# An antibody Fv against a TusA-related sulfurtransferase

## The starting design and its footprint

The starting design was an antibody Fv of 228 residues, modelled against the helices, strands and an adjoining loop of a TusA-related sulfurtransferase from Eubacteriales. Every structure and binding outcome described here came from computational prediction, not from measurement.

Target sequence: MIQRRMTLDHPIGLHDVRKVVERIKNIGEGEELVIQMSSQDSFRAEGIFSVLDKKDYQWTAKGGHDGNDYYIVARKR

Starting design: VH: EVQLVESGGGLVQPGGSLRLSCAASGFKFYISAMTWVRQAPGKGLEWVSYISNAGTVTYYADSVKGRFTISRDNSKNTLYLQMNSLRAEDTAVYYCARASVDYDGGYMKVWGQGTLVTVSS VL: DIQMTQSPSSLSASVGDRVTITCQASQDIKKYLNWYQQKPGKAPKLLIYDATSLQTGVPSRFSGSGSGTDFTFTISSLQPEDIATYYCQQSYNARATFGQGTKVEIK

The predicted pose of the binder on its target:
């Protein structure tokens, strides 16, 4: 399993959703994408989930131990 | 049709507890963050609490921290607010709202009609 | 938390008047400022998001401007149905703080 990583800078916006769309094109079988952002931006992640659903990726969303980070882990279905 | 409906408000004595519910329909609840916003009679809007789509990130206004607990059940499309140790200053209409930036870029476009909580002796 | 300060607290104007409400943030919130209308007994309604973007279905007489810490909301020609309280609210972070509101009345 190969993890590819990206970090989105606070505050995230539509530009960041576009970055995810472009990055996900490079995610193939046996790979997963880990998207890291501030927990204060978790409310802006809806567009990312919508794109992942539309592109038929499975995903989970997790909070970090320290409460500062929010992660989306996606892999191709 | 996108809809949020609050319930569980009522009259309660100081020190008592109430649990508010917010039933969601017409959108993908499991991708949306949610918030509670309250309004005391004749006063402005006050943000109360936030919960992320999966429930793994929560925030509380200082005035309610330690007394209120936000939670959600994505299998039931329902948001909750457990309110403990209620005080007179918690008297307000409580709104739930979708707290996610949607496809169009808008924010808090969907609100419930609110449920009244009265804390009085 | 980010403090939002609205001015004025209330105003009274005639039909057809231009109405201006200001909102000031305690820190730089970039464009992440929203405006809501609330009529008595009703939930708030989003009018403007991200400082300047008009929500679908909202009349073009409503507009917003500003960035950073200073924001302005304008009704170009006040109508009788615009009697309401207006709130600014920041979406720079998840702790969605509101201004104290501005009550708009018709003379």
């Amino acid at each position: 399993m190969i993890q590819r990583r990206m970090t989105l800078d606070h505050p995230i916006g539509l530009h960041d959703v576009r970055k995810v769309v472009e990055r996900i094109k490079n995610i193939g079988e046996g790979e997963e994408l880990v998207i890291q952002m501030s927990s204060q931006d978790s409310f802006r992640a809806e567009g990312i989930f919508s794109v992942l659903d539309k592109k038929d990726y499975q995903w989970t969303a997790k909070g970090g131990h320290d409460g500062n980070d929010y992660y989306i882990v996606a892999r191709k279905r | 049709e996108v809809q949020l409906v609050e319930s569980g408000g009522g009259l309660v004595q100081p020190g008592g507890s109430l649990r508010l519910s917010c039933a969601a329909s017409g959108f993908k609840f499991y991708i949306s963050a949610m918030t509670w916003v309250r309004q005391a009679p004749g006063k402005g809007l006050e943000w109360v609490s936030y919960i992320s789509n999966a429930g793994t990130v929560t925030y509380y206004a200082d005035s309610v921290k330690g007394r209120f607990t936000i939670s959600r059940d994505n299998s039931k499309n329902t948001l909750y607010l457990q309110m403990n140790s209620l005080r007179a200053e918690d008297t307000a209409v409580y709104y739930c709202a979708r707290a996610s930036v949607d496809y169009d870029g808008g924010y808090m476009k969907v609100w419930g009609q609110g449920t009244l909580v009265t804390v009085s002796s | 938390d980010i403090q939002m300060t609205q001015s004025p607290s209330s105003l009274s104007a005639s039909v057809g008047d231009r109405v201006t409400i200001t909102c000031q943030a305690s820190q730089d919130i970039k464009k992440y400022l929203n405006w809501y209308q609330q009529k008595p007994g009703k939930a708030p309604k989003l009018l403007i998001y991200d400082a300047t973007s008009l929500q679908t279905g909202v009349p073009s007489r409503f507009s917003g401007s500003g960035s950073g810490t200073d924001f302005t909301f304008t009704i170009s020609s006040l109508q009788p149905e615009d009697i309401a309280t207006y709130y600014c609210q920041q979406s720079y972070n998840a702790r969605a703080t509101f201004g104290q509101g501005t009550k708009v009345e018709i003379k």

Binder residues are marked HC (heavy chain) or LC (light chain) and numbered sequentially along each chain, not by an antibody scheme. Residues without a chain label belong to the target.

HC CDR1 lay against the target's Glu46, Phe49, Asp53 and Trp59, while HC CDR2 reached from Ser39 to Lys62 and Tyr70. HC CDR3 met Phe43, Arg44 and Glu46. The LC covered His10, Pro11 and Gln40, and joined the HC in surrounding Phe43.

## The helical face and the His10–Pro11 loop

In round 1, changing HC isoleucine 31 to histidine yielded a far looser predicted binder. The isoleucine had rested against the target's Glu46, Phe49 and Trp59, but the variant could not be placed with confidence. A flat, polar ring was probably a poor substitute for a branched hydrocarbon beside those aromatics.

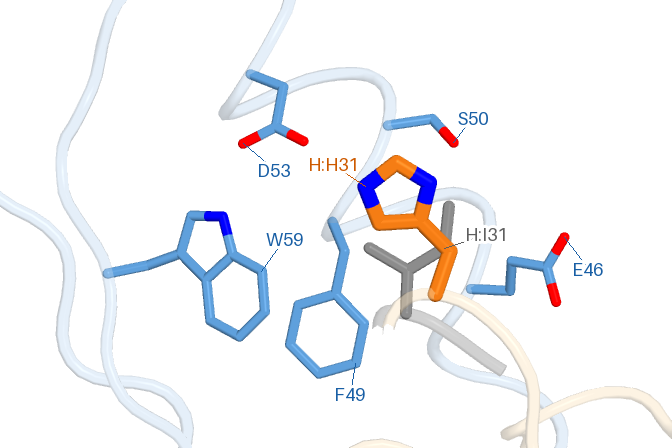
HC isoleucine 31 (old side chain, gray) to histidine (new, orange), overlaid on the earlier pose, with the target's Glu46, Phe49, Ser50, Asp53 and Trp59 in blue. Here and below, any dashes link polar atoms that lie close in one sampled model; a bond that most other predictions lack is treated as absent in the text.

Round 2 modelled LC tyrosine 92 to aspartate, which appeared to impair binding severely. The tyrosine had lain against the target's His10 and Pro11, with its backbone hydrogen bonded to His10. No reliable pose emerged for the variant. A short, charged side chain would cover proline poorly and be costly to shield from water.

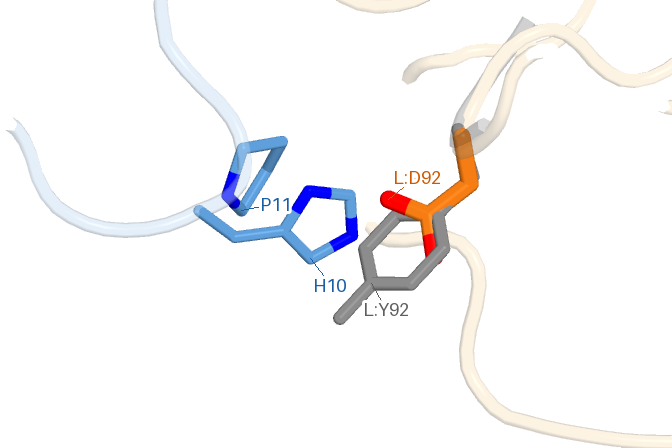
LC tyrosine 92 to aspartate, overlaid on the earlier pose, with the target's His10 and Pro11.

In round 3, HC tyrosine 50 to histidine pushed predicted binding sharply downward. The tyrosine had hydrogen bonded to the target's Ser42 and the backbone of Phe43, while also packing against Phe43. The variant's placement was uncertain, but the shorter histidine plausibly could not do both jobs. The starting design remained the best design so far.

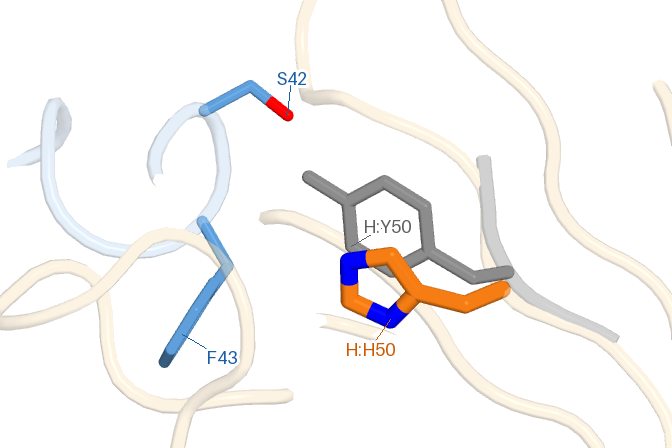
HC tyrosine 50 to histidine, overlaid on the earlier pose, with the target's Ser42 and Phe43.

## HC CDR3 and CDR2

Once HC tyrosine 103 to glutamate was in the sequence in round 4, predicted affinity was higher. The tyrosine had made no consistent contact, and the glutamate only grazed the target's Leu14. Elsewhere, LC Lys30 lost its contact with Pro11. These contacts did not explain the gain. The edit was carried forward.

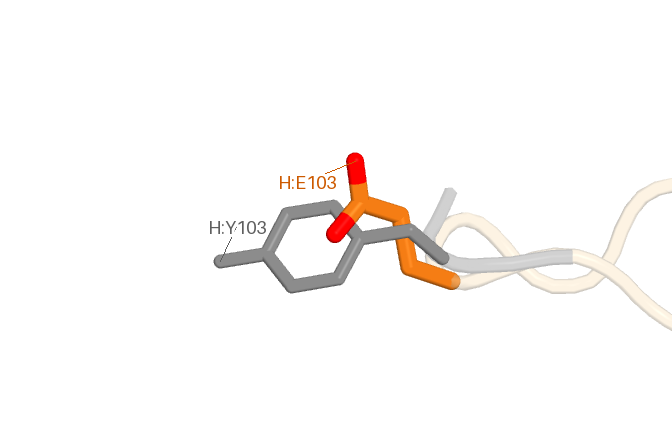
HC tyrosine 103 to glutamate, with no target residue near enough to be drawn.

In round 5, HC serine 52 to aspartate yielded a much tighter predicted binder than the best design so far. The serine had only brushed the target's Ser42 and Tyr70, whereas the aspartate packed against Tyr70 and hydrogen bonded to it. A carboxylate is a good acceptor for a tyrosine hydroxyl, and its extra reach probably made that pairing possible. This edit was also kept.

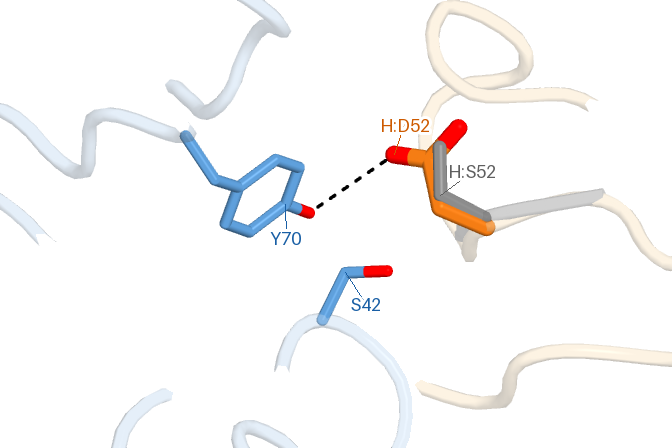
HC serine 52 to aspartate, with the target's Ser42 and Tyr70.

## The LC loops and the surroundings of Gln40

Round 6 modelled LC lysine 30 to arginine, and it appeared to impair binding. The lysine no longer had a stable contact, while the arginine reached the target's Pro11. That contact did not account for the decline, a reminder that touching more of a target need not help. Lysine stayed.

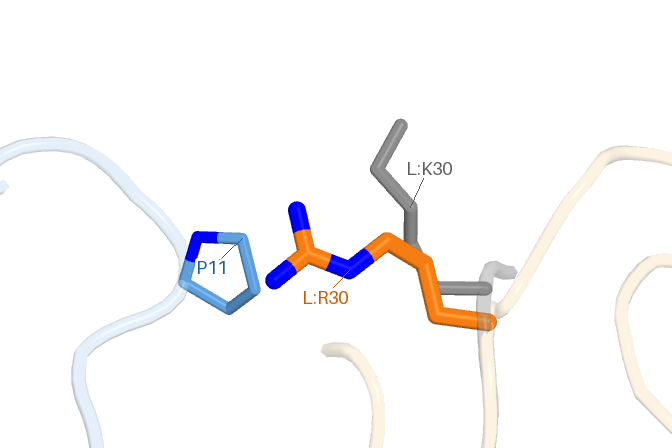
LC lysine 30 to arginine, with the target's Pro11.

In round 7, LC asparagine 93 to isoleucine moved predicted binding essentially nowhere. Both side chains leaned on the target's Gln40, which suggested that this contact did not depend on a polar amide. The edit was not adopted.

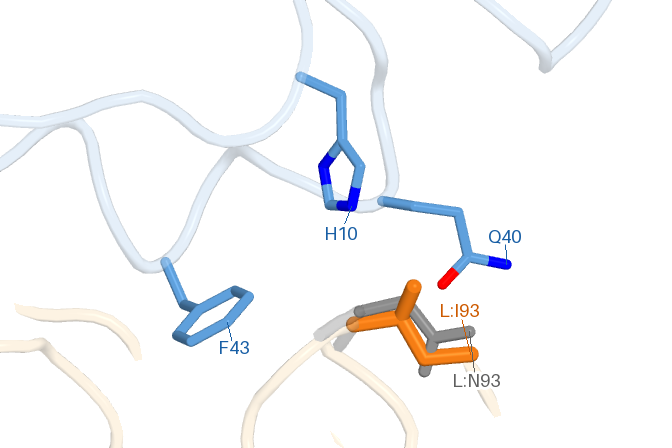
LC asparagine 93 to isoleucine, with the target's His10, Gln40 and Phe43.

With HC tyrosine 59 changed to asparagine in round 8, predicted affinity was lower. The tyrosine had hydrogen bonded to the target's Ser39 and packed against Gln40, but the asparagine held no lasting contact. LC Ala94 also lost its backbone hydrogen bonds and packing with Gln40. The long aromatic side chain may therefore have steadied Gln40 for both chains, and it was retained.

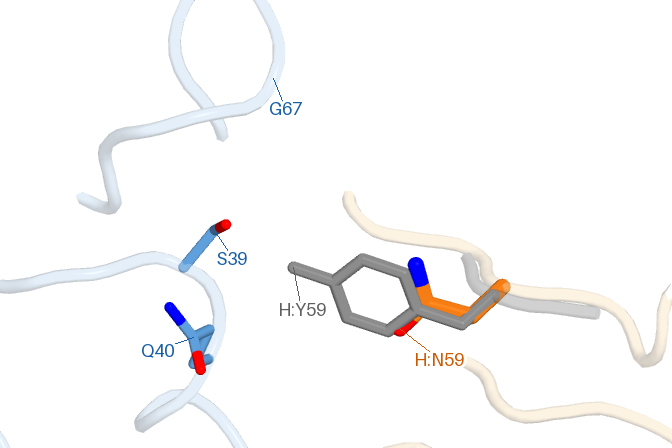
HC tyrosine 59 to asparagine, with the target's Ser39, Gln40 and Gly67.

In round 9, LC alanine 94 to asparagine yielded a far looser predicted binder and was discarded. The alanine had nestled against the target's Gln40 and Phe43, with its backbone hydrogen bonded to Gln40. The variant had no dependable pose. Backbone bonding demands a close approach, which a larger side chain may have blocked.

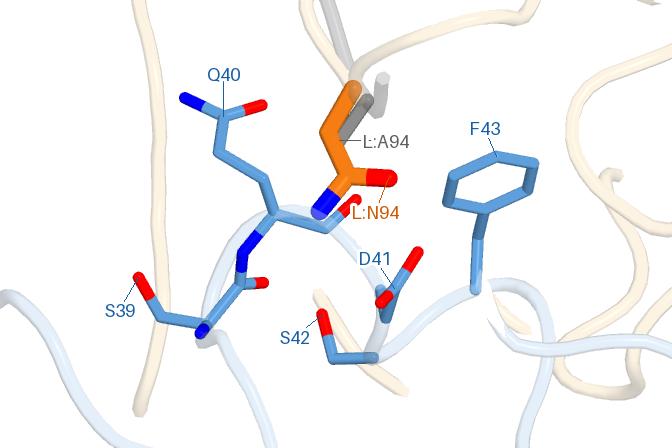
LC alanine 94 to asparagine, overlaid on the earlier pose, with the target's Ser39, Gln40, Asp41, Ser42 and Phe43.

Round 10 modelled LC serine 91 to asparagine, which appeared to leave binding about the same. Both residues hydrogen bonded to the target's Arg44 through their backbone, a bond that different side chains can share. The asparagine added packing against Phe43 without evident benefit, so serine stayed.

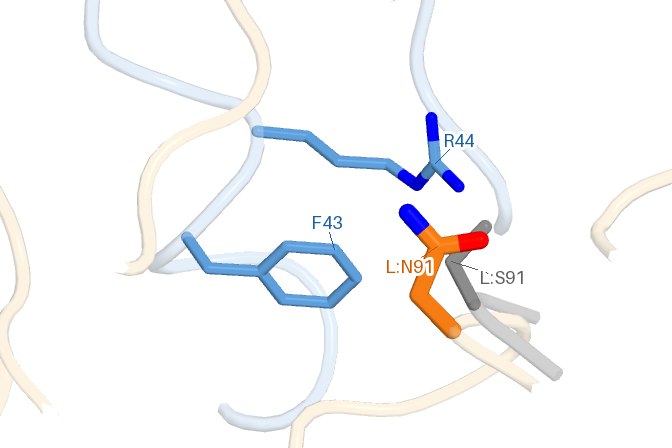
LC serine 91 to asparagine, with the target's Phe43 and Arg44.

## The target's strands and the rim around Phe43

In round 11, HC threonine 56 to valine pushed predicted binding upward. The threonine had packed against the target's Lys62 and hydrogen bonded to the backbone of Gly63. Valine, similar in shape but with a methyl in place of the hydroxyl, gave up that bond, kept Lys62 and gained packing against Tyr70. Nonpolar contact was apparently worth more here than the hydrogen bond. The variant became the best design so far.

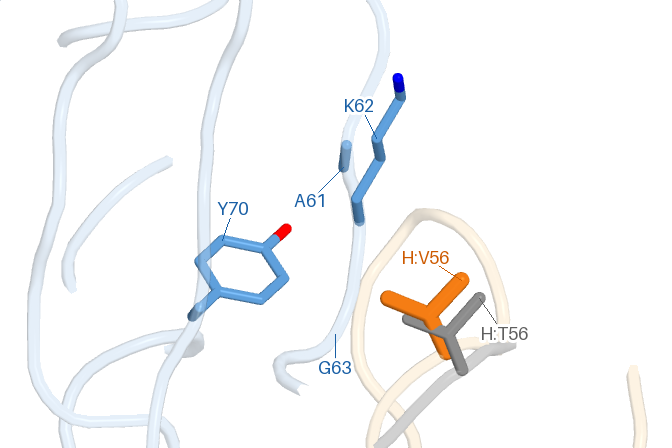
HC threonine 56 to valine, with the target's Ala61, Lys62, Gly63 and Tyr70.

Once HC tyrosine 107 to phenylalanine was in place in round 12, predicted affinity was about unchanged. Either ring packed against the target's Phe43, so the hydroxyl seemed dispensable. Tyrosine was kept.

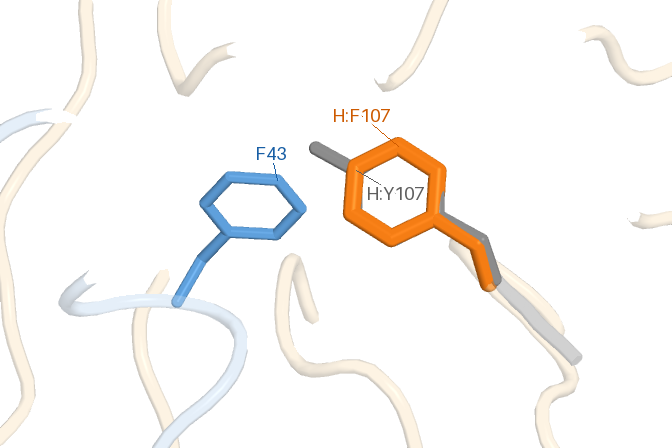
HC tyrosine 107 to phenylalanine, with the target's Phe43.

In round 13, LC tyrosine 92 to isoleucine yielded a binder predicted to be roughly equivalent to the best design so far. The tyrosine had packed against the target's His10 and Pro11, whereas isoleucine only skimmed them, along with Asp41 and Phe43. LC Ala94 also lost its packing against Gln40. Set beside round 2, this suggested that the position could do without a ring but not accept a short, charged side chain. The edit was not taken forward.

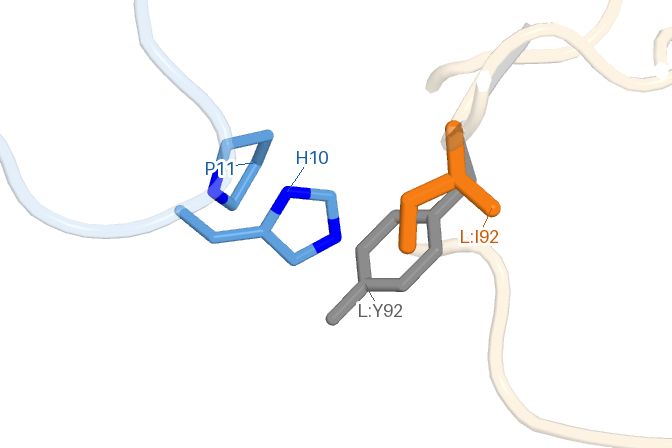
LC tyrosine 92 to isoleucine, with the target's His10 and Pro11.

## HC CDR1 and CDR3

Round 14 modelled HC isoleucine 31 to aspartate, and it appeared to impair binding greatly. The isoleucine's packing against the target's Glu46, Phe49, Ser50 and Trp59 gave way to a negative charge near Asp53, and HC Tyr30 lost its hydrogen bond to Asp53. Repulsion probably contributed, but histidine had also fared badly, so lost hydrophobic packing was the likelier common cause. Isoleucine stayed.

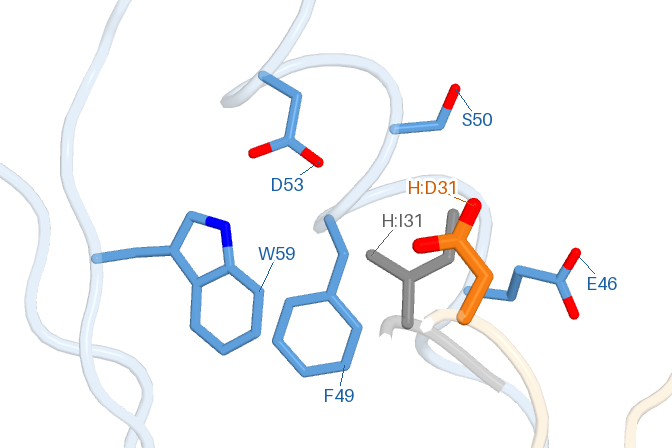
HC isoleucine 31 to aspartate, with the target's Glu46, Phe49, Ser50, Asp53 and Trp59.

In round 15, HC aspartate 104 to glycine left predicted binding about where it was. Neither residue made a persistent contact with the target, consistent with a side chain that contributed little. The edit was not adopted.

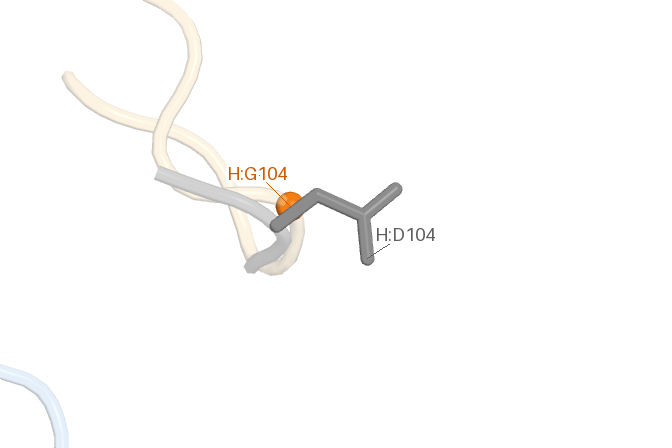
HC aspartate 104 to glycine, with no target residue near enough to be drawn.

## The complete interface

The best design overall came from round 11 and carried three HC edits: tyrosine 103 to glutamate, serine 52 to aspartate and threonine 56 to valine. It was predicted to bind far better than the starting design, with a confidently modelled interface. That model also showed a salt bridge from the unedited HC Arg98 to the target's Glu46.

Final design: VH: EVQLVESGGGLVQPGGSLRLSCAASGFKFYISAMTWVRQAPGKGLEWVSYIDNAGVVTYYADSVKGRFTISRDNSKNTLYLQMNSLRAEDTAVYYCARASVDEDGGYMKVWGQGTLVTVSS VL: DIQMTQSPSSLSASVGDRVTITCQASQDIKKYLNWYQQKPGKAPKLLIYDATSLQTGVPSRFSGSGSGTDFTFTISSLQPEDIATYYCQQSYNARATFGQGTKVEIK

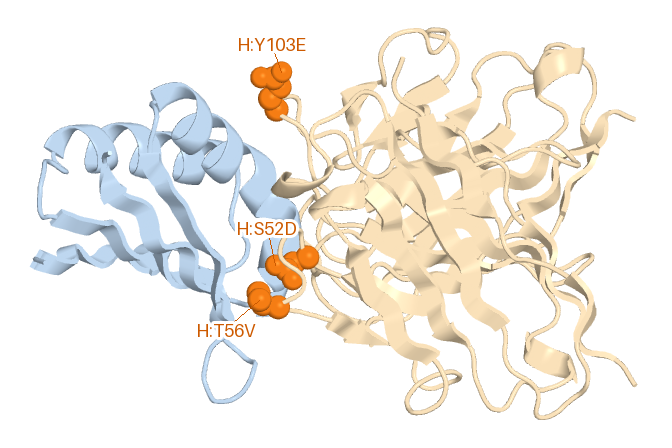
The whole final complex, with the target in pale blue, the binder in pale orange and side chains that differ from the start as orange spheres.

## What the target wants from a binder

The predictions favored a branched hydrophobic side chain at HC 31 against the target's Phe49 and Trp59, and tyrosines at HC 50 and HC 59 to combine packing with hydrogen bonds along Ser39 to Phe43. They favored a small residue at LC 94, where the backbone met Gln40. Around Tyr70, they preferred aspartate at HC 52 as an acceptor and valine at HC 56 for nonpolar contact. Glutamate at HC 103 was favored too, for reasons left unclear.

LC 92 accepted tyrosine or isoleucine, HC 107 accepted either aromatic tried, and LC 91, LC 93 and HC 104 each tolerated the substitution tested. The modelled salt bridges from HC Lys28 to Asp53 and HC Arg98 to Glu46 were never probed by an edit. The predictions argued against histidine or aspartate at HC 31, aspartate at LC 92, shorter replacements at HC 50 or HC 59, added bulk at LC 94 and arginine at LC 30.